Biochemist: How does a small helical binder grip a surface that mixes glycines, which offer little but backbone, with aromatic rings and charged side chains? Our target is a Ras-associating domain-containing protein from Salmonidae, possibly just one domain of it.

The target sequence is: MLAGRSSKRQLFLLPGGIERHLKIKTCSVSLDAIEELCNEIGLHRLESMDEYAIFLVTHRGQNVRPLNKREYILDIATEAEPVDSNYSLWFRRVIWTQPLKFDNELCVTMHYNQV

The 64-residue starting minibinder is: SSMSPEDKRIFQRAQKTYFRLLRRAKEVEGSGDEAERAALQRALNAVDDFFFLFLLEQARKAAQ

Structural biologist: All structures and binding effects here come from computation, not from experimental measurement. At the start, the binder's helix 1 lays Q15, Y18 and F19 against the target stretch from P15 to I18. Helix 2 meets that stretch too, along with target E47, W90, R92 and the loop carrying R60 and G61.

Biochemist: What does F11W/Q41Y/D49N do to the binder?

Structural biologist: It ranks worse, so the start remains the current lead. There, binder F11 on helix 1 grazes target G17, while on helix 2, Q41 hydrogen-bonds to target E47 and D49 forms a salt bridge with target R92. The variant cannot be placed reliably, leaving the cause open.

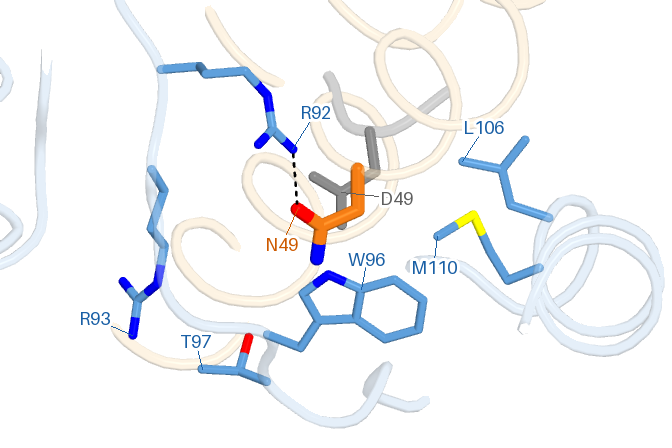
D49N near target R92 and W96, with the old side chain gray, the new one orange and target residues blue. Only one of the repeated predictions is pictured each time, with dashes for its possible hydrogen bonds; the text follows the consensus of the predictions, so the two can differ.

Biochemist: And D49N/A59E, both on helix 2?

Structural biologist: It ranks about the same and is not kept. The neutral amide trades the salt bridge for a hydrogen bond to target R92, binder E59 only brushes target R60, and the binder shifts. A charge at position 49 seems dispensable in this combination.

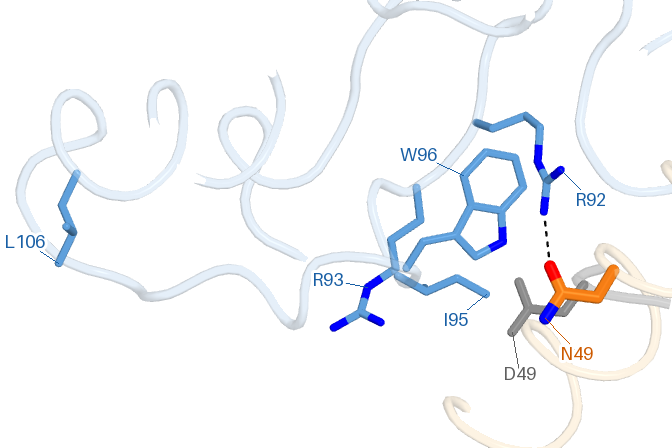
D49N beside target R92, R93 and W96.

Biochemist: What about V28A/A38R/A59E?

Structural biologist: This design is predicted to bind more tightly and becomes the current lead. Binder positions 28 and 38 make no lasting target contact before or after, but E59 now rests against target R60, which alanine hardly reached. A longer, acidic side chain plausibly suits that arginine, though no substitution is isolated.

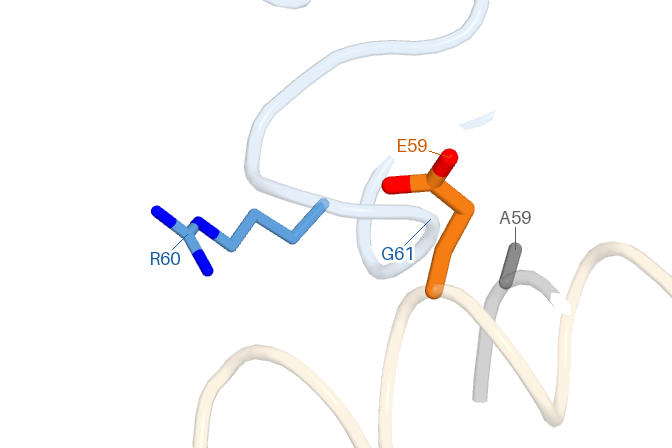
A59E beside target R60 and G61.

Biochemist: How does A14F/F52Y/A62V fare on that background?

Structural biologist: It ranks worse, with no dependable placement. In the lead, binder A14 touches target F102, F52 lies against target W90, R92 and W96, and A62 skims target R60. Each substitution adds bulk, so crowding is possible.

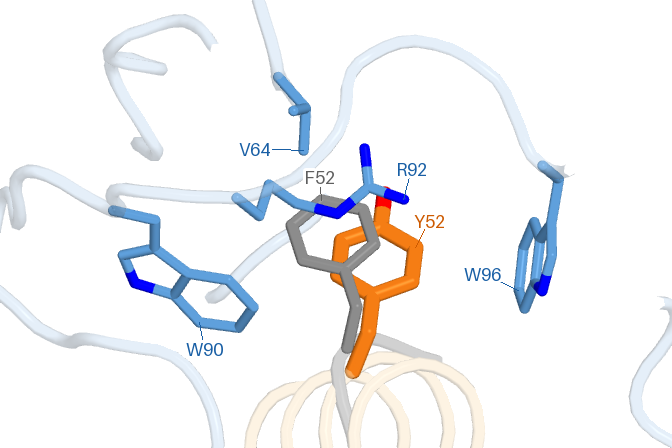
F52Y among target V64, W90, R92 and W96.

Biochemist: What comes of R20W/L21V on helix 1?

Structural biologist: Predicted binding is essentially unchanged, and the lead stays. The binder shifts, but neither position steadily touches the target in either design, which may explain the tolerance.

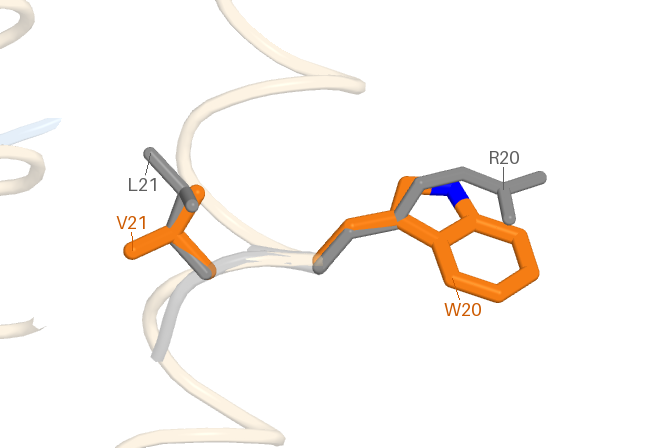
R20W/L21V, with the old binder laid onto the new pose.

Biochemist: And N45Q/V47F/D48Y on helix 2?

Structural biologist: It is predicted to bind much more weakly, and its arrangement is uncertain. In the lead, binder N45 contacts target R93, V47 touches target F102, and D48 sits against target P15 while hydrogen-bonding to the G16 backbone. A tyrosine ring might not fit where that compact carboxylate does.

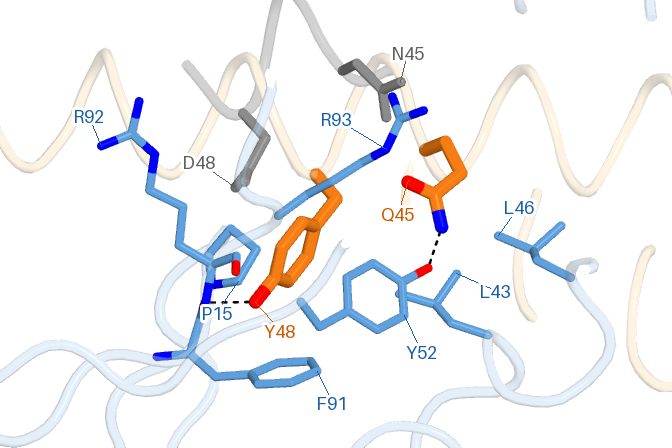
D48Y and N45Q near target P15, R92 and R93.

Biochemist: What happens with F19R/D49V?

Structural biologist: It ranks far worse, without a trustworthy complex. Binder F19 covers target I18 in the lead, where D49 forms salt bridges to target R92 and R93 and hydrogen bonds to T97. Putting charge against a hydrophobic partner and hydrocarbon among polar ones could hurt in both places.

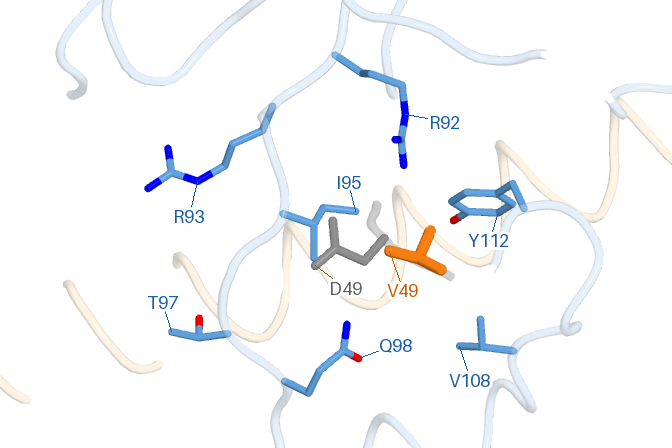
D49V near target R92, R93 and T97.

Biochemist: How about L21G/F50Y/F51D?

Structural biologist: This ranks far worse too, and its contacts are unresolved. In the lead, binder L21 has no steady partner, F50 touches target L100, and F51 covers target G16 and G17. Glycines let a ring approach the backbone closely, a fit aspartate probably loses. The new glycine may also loosen helix 1.

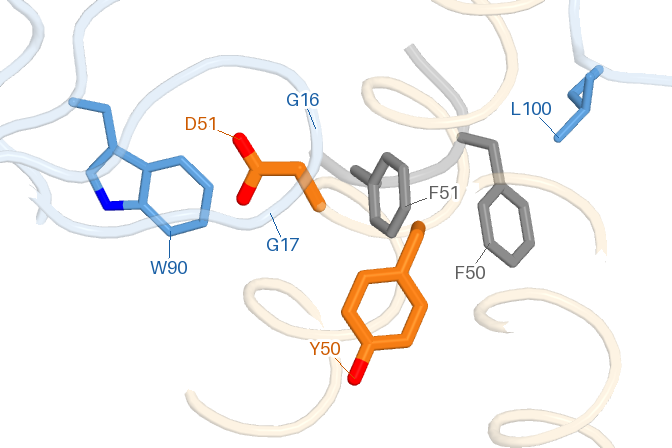
F51D and F50Y laid onto the earlier pose, near target G16, G17, W90 and L100.

Biochemist: What does Q15L/R60N give?

Structural biologist: It is predicted to bind far more weakly, with no settled position. Both original residues hydrogen-bond to target backbone, binder Q15 at G16 and the binder's own R60, late in helix 2, at G61. Leucine's side chain cannot form such a bond, and asparagine may be too short.

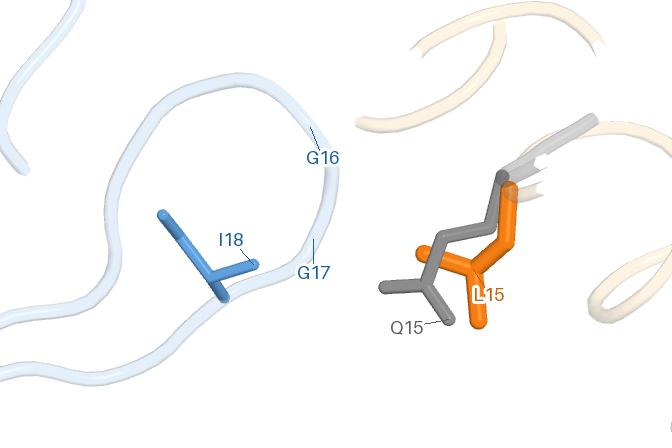
Q15L laid onto the earlier pose, beside target G16, G17 and I18.

Biochemist: And R24E/D48N?

Structural biologist: It ranks far worse and yields no reliable geometry. Binder R24 has no steady target contact, so suspicion falls on D48 and its bond to the target G16 backbone. Asparagine is similar in size but a weaker acceptor. Still, the charge reversal on helix 1 could contribute.

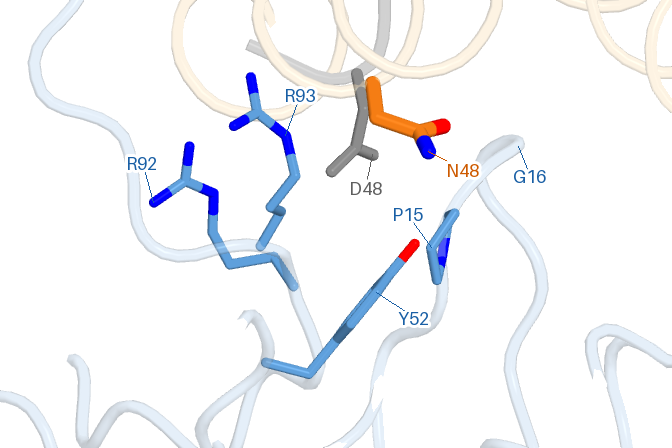
D48N near target P15, G16 and R92.

Biochemist: What about L22F/R60N?

Structural biologist: It ranks worse, again without a clear placement. In the lead, binder L22 just reaches target L43, and binder R60 bonds to the target G61 backbone. Both designs with R60N lose ground, suggesting that arginine helps this lead, although it never changes alone.

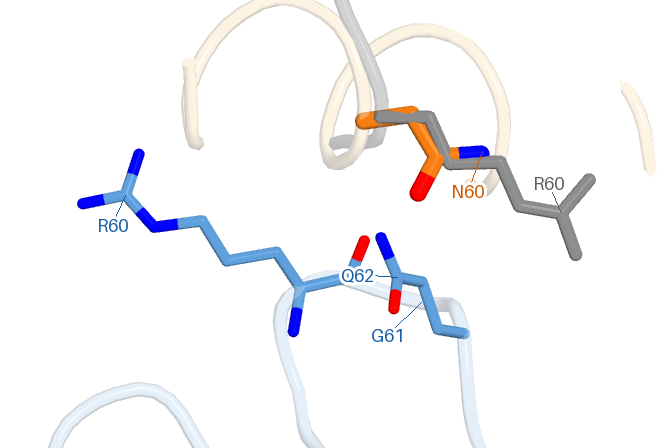
Binder R60N laid onto the earlier pose, near target R60, G61 and Q62.

Biochemist: How does Q15N/F51M/L56A do?

Structural biologist: It is predicted to bind much more weakly, and only the old contacts can guide us. The substitutions shorten the amide reaching target G16, remove the ring over target G16 and G17, and trim the leucine against target G61 and V64. Any could loosen the fit.

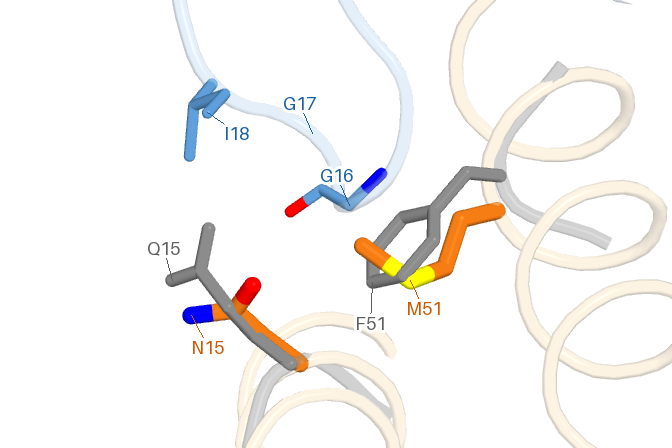
Q15N and F51M laid onto the earlier pose, beside target G16, G17 and I18.

Biochemist: What about Q41Y/L55Y on helix 2?

Structural biologist: It ranks far better and becomes the current lead. Binder Y41 keeps glutamine's hydrogen bond and packing with target E47 and adds target R93. Binder Y55 spans target L13, S88 and W90, where leucine met only W90. The broader rings probably cover more surface, though their contributions cannot be separated. The binder also shifts: its F52 gains target V57 and leaves R92, and its D49 releases target T97.

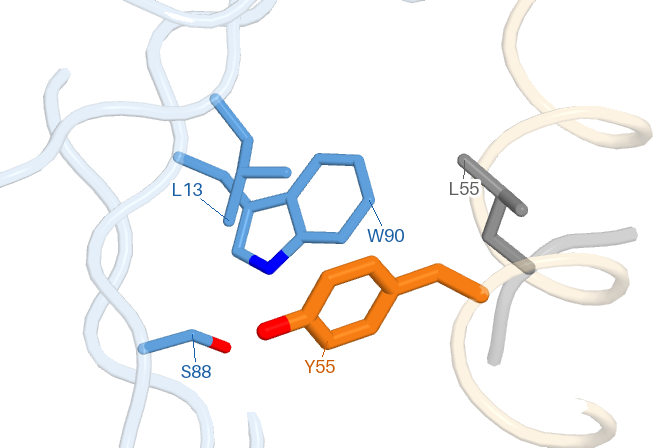
L55Y beside target L13, S88 and W90.

Biochemist: From there, what does E29Q/L56M do?

Structural biologist: It ranks about level, so the lead stands. Binder Q29 removes a negative charge near target E47 and grazes target R45 and L46. Binder M56 keeps leucine's contacts with target R60 and G61 and adds W90. Both look helpful, so the contacts do not explain the tie.

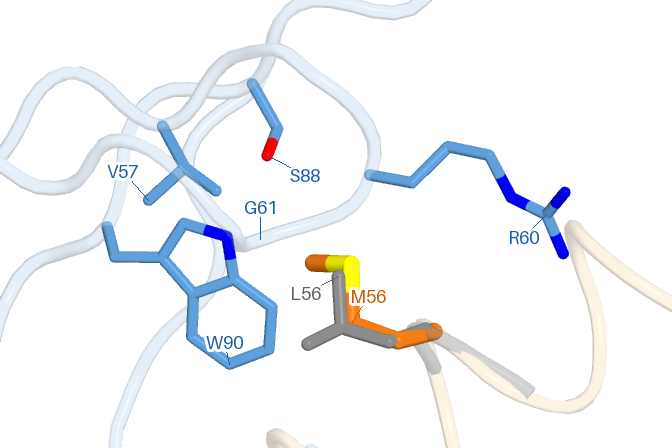
L56M among target V57, R60, G61 and W90.

Biochemist: And E29A/Y41A/N45E?

Structural biologist: It ranks far worse, with no credible placement. E29A removes that same charge, but Y41A strips the ring from target E47 and R93, and N45E puts an acid where asparagine meets hydrophobic target I95. Either might outweigh any relief.

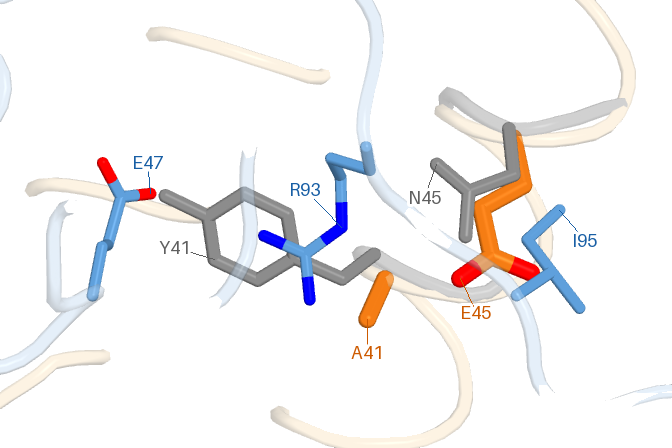
N45E and Y41A laid onto the earlier pose, near target E47, R93 and I95.

Biochemist: What happens with F11W/A35V?

Structural biologist: It is predicted to bind more weakly. Binder W11 touches target G17 as phenylalanine does, and position 35 stays out of contact. The binder shifts, gaining contacts through F52 and L56, but Y41 loses target R93 and Y55 loses target L13. The larger ring may be nudging both tyrosines out of place.

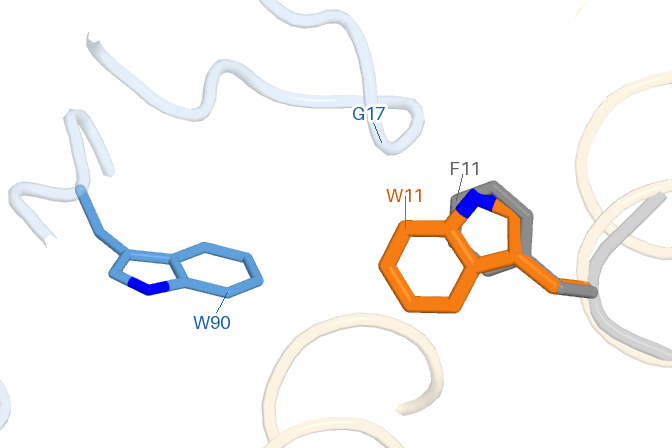
F11W near target G17 and W90, with the old binder laid onto the new pose.

Biochemist: How about Y41A/Y55L?

Structural biologist: It ranks far worse. Binder A41 loses target E47 and scarcely reaches R93, while binder L55 retains only target W90. As the binder moves, its Q15 also loses a hydrogen bond to the target G17 backbone. This supports the value of the tyrosines as a pair.

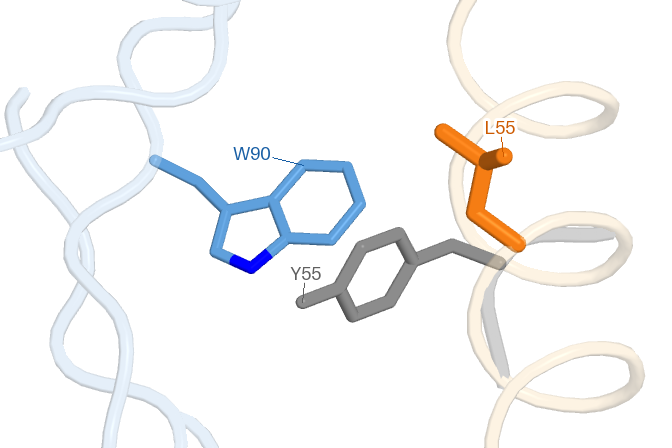
Y55L beside target W90, with the old binder laid onto the new pose.

Biochemist: And D49F/F51Y?

Structural biologist: It is predicted to bind far more weakly. Binder F49 gives up the salt bridge to target R92, which binder D48 takes over, and Y51 adds target W90 to its glycine contacts. But the shifted binder loses its F11 and Q15 contacts with target G17, and Y41 leaves target R93. Those losses apparently outweigh the gains.

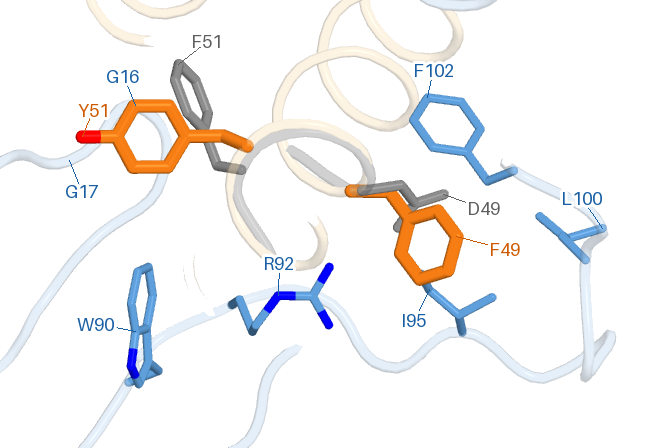
D49F/F51Y near target G16, G17, W90 and R92, with the old binder laid onto the new pose.

Biochemist: Which design ranks best overall?

Structural biologist: The one carrying V28A/A38R/Q41Y/L55Y/A59E. It ranks far better than the start, and its interface is predicted with confidence.

Its sequence is: SSMSPEDKRIFQRAQKTYFRLLRRAKEAEGSGDEAERRALYRALNAVDDFFFLFYLEQERKAAQ

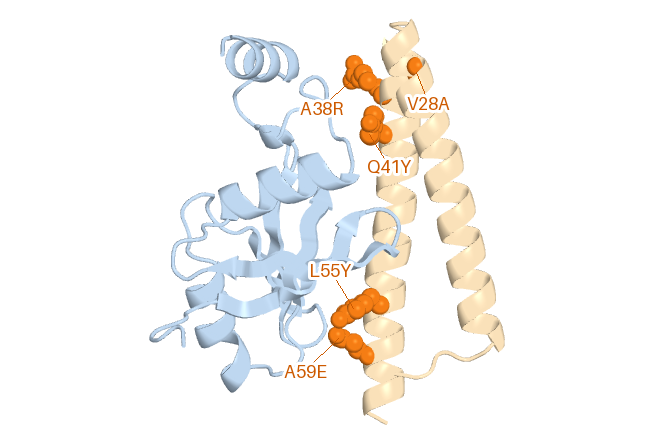
The final complex, with the target pale blue, the binder pale orange and side chains that differ from the start as orange spheres.

Biochemist: So what does this target want from a binder?

Structural biologist: The predictions favor tyrosines at binder positions 41 and 55, one against target E47 and R93, the other across target L13, S88 and W90. They favor covering target P15 to I18 with the binder's F11, Y18, F19 and F51 rings, while Q15 and D48 hydrogen-bond to that backbone. Binder position 49 suits aspartate or asparagine facing target R92, position 52 phenylalanine against target V57 and W90, and position 56 leucine or methionine beside target R60 and G61.

Because substitutions come in groups, the warnings are inferences. The predictions disfavor replacing the binder's backbone-binding Q15, D48 or R60, putting charge at 19 or 51, making 49 hydrophobic, enlarging 11, or shrinking the tyrosine pair.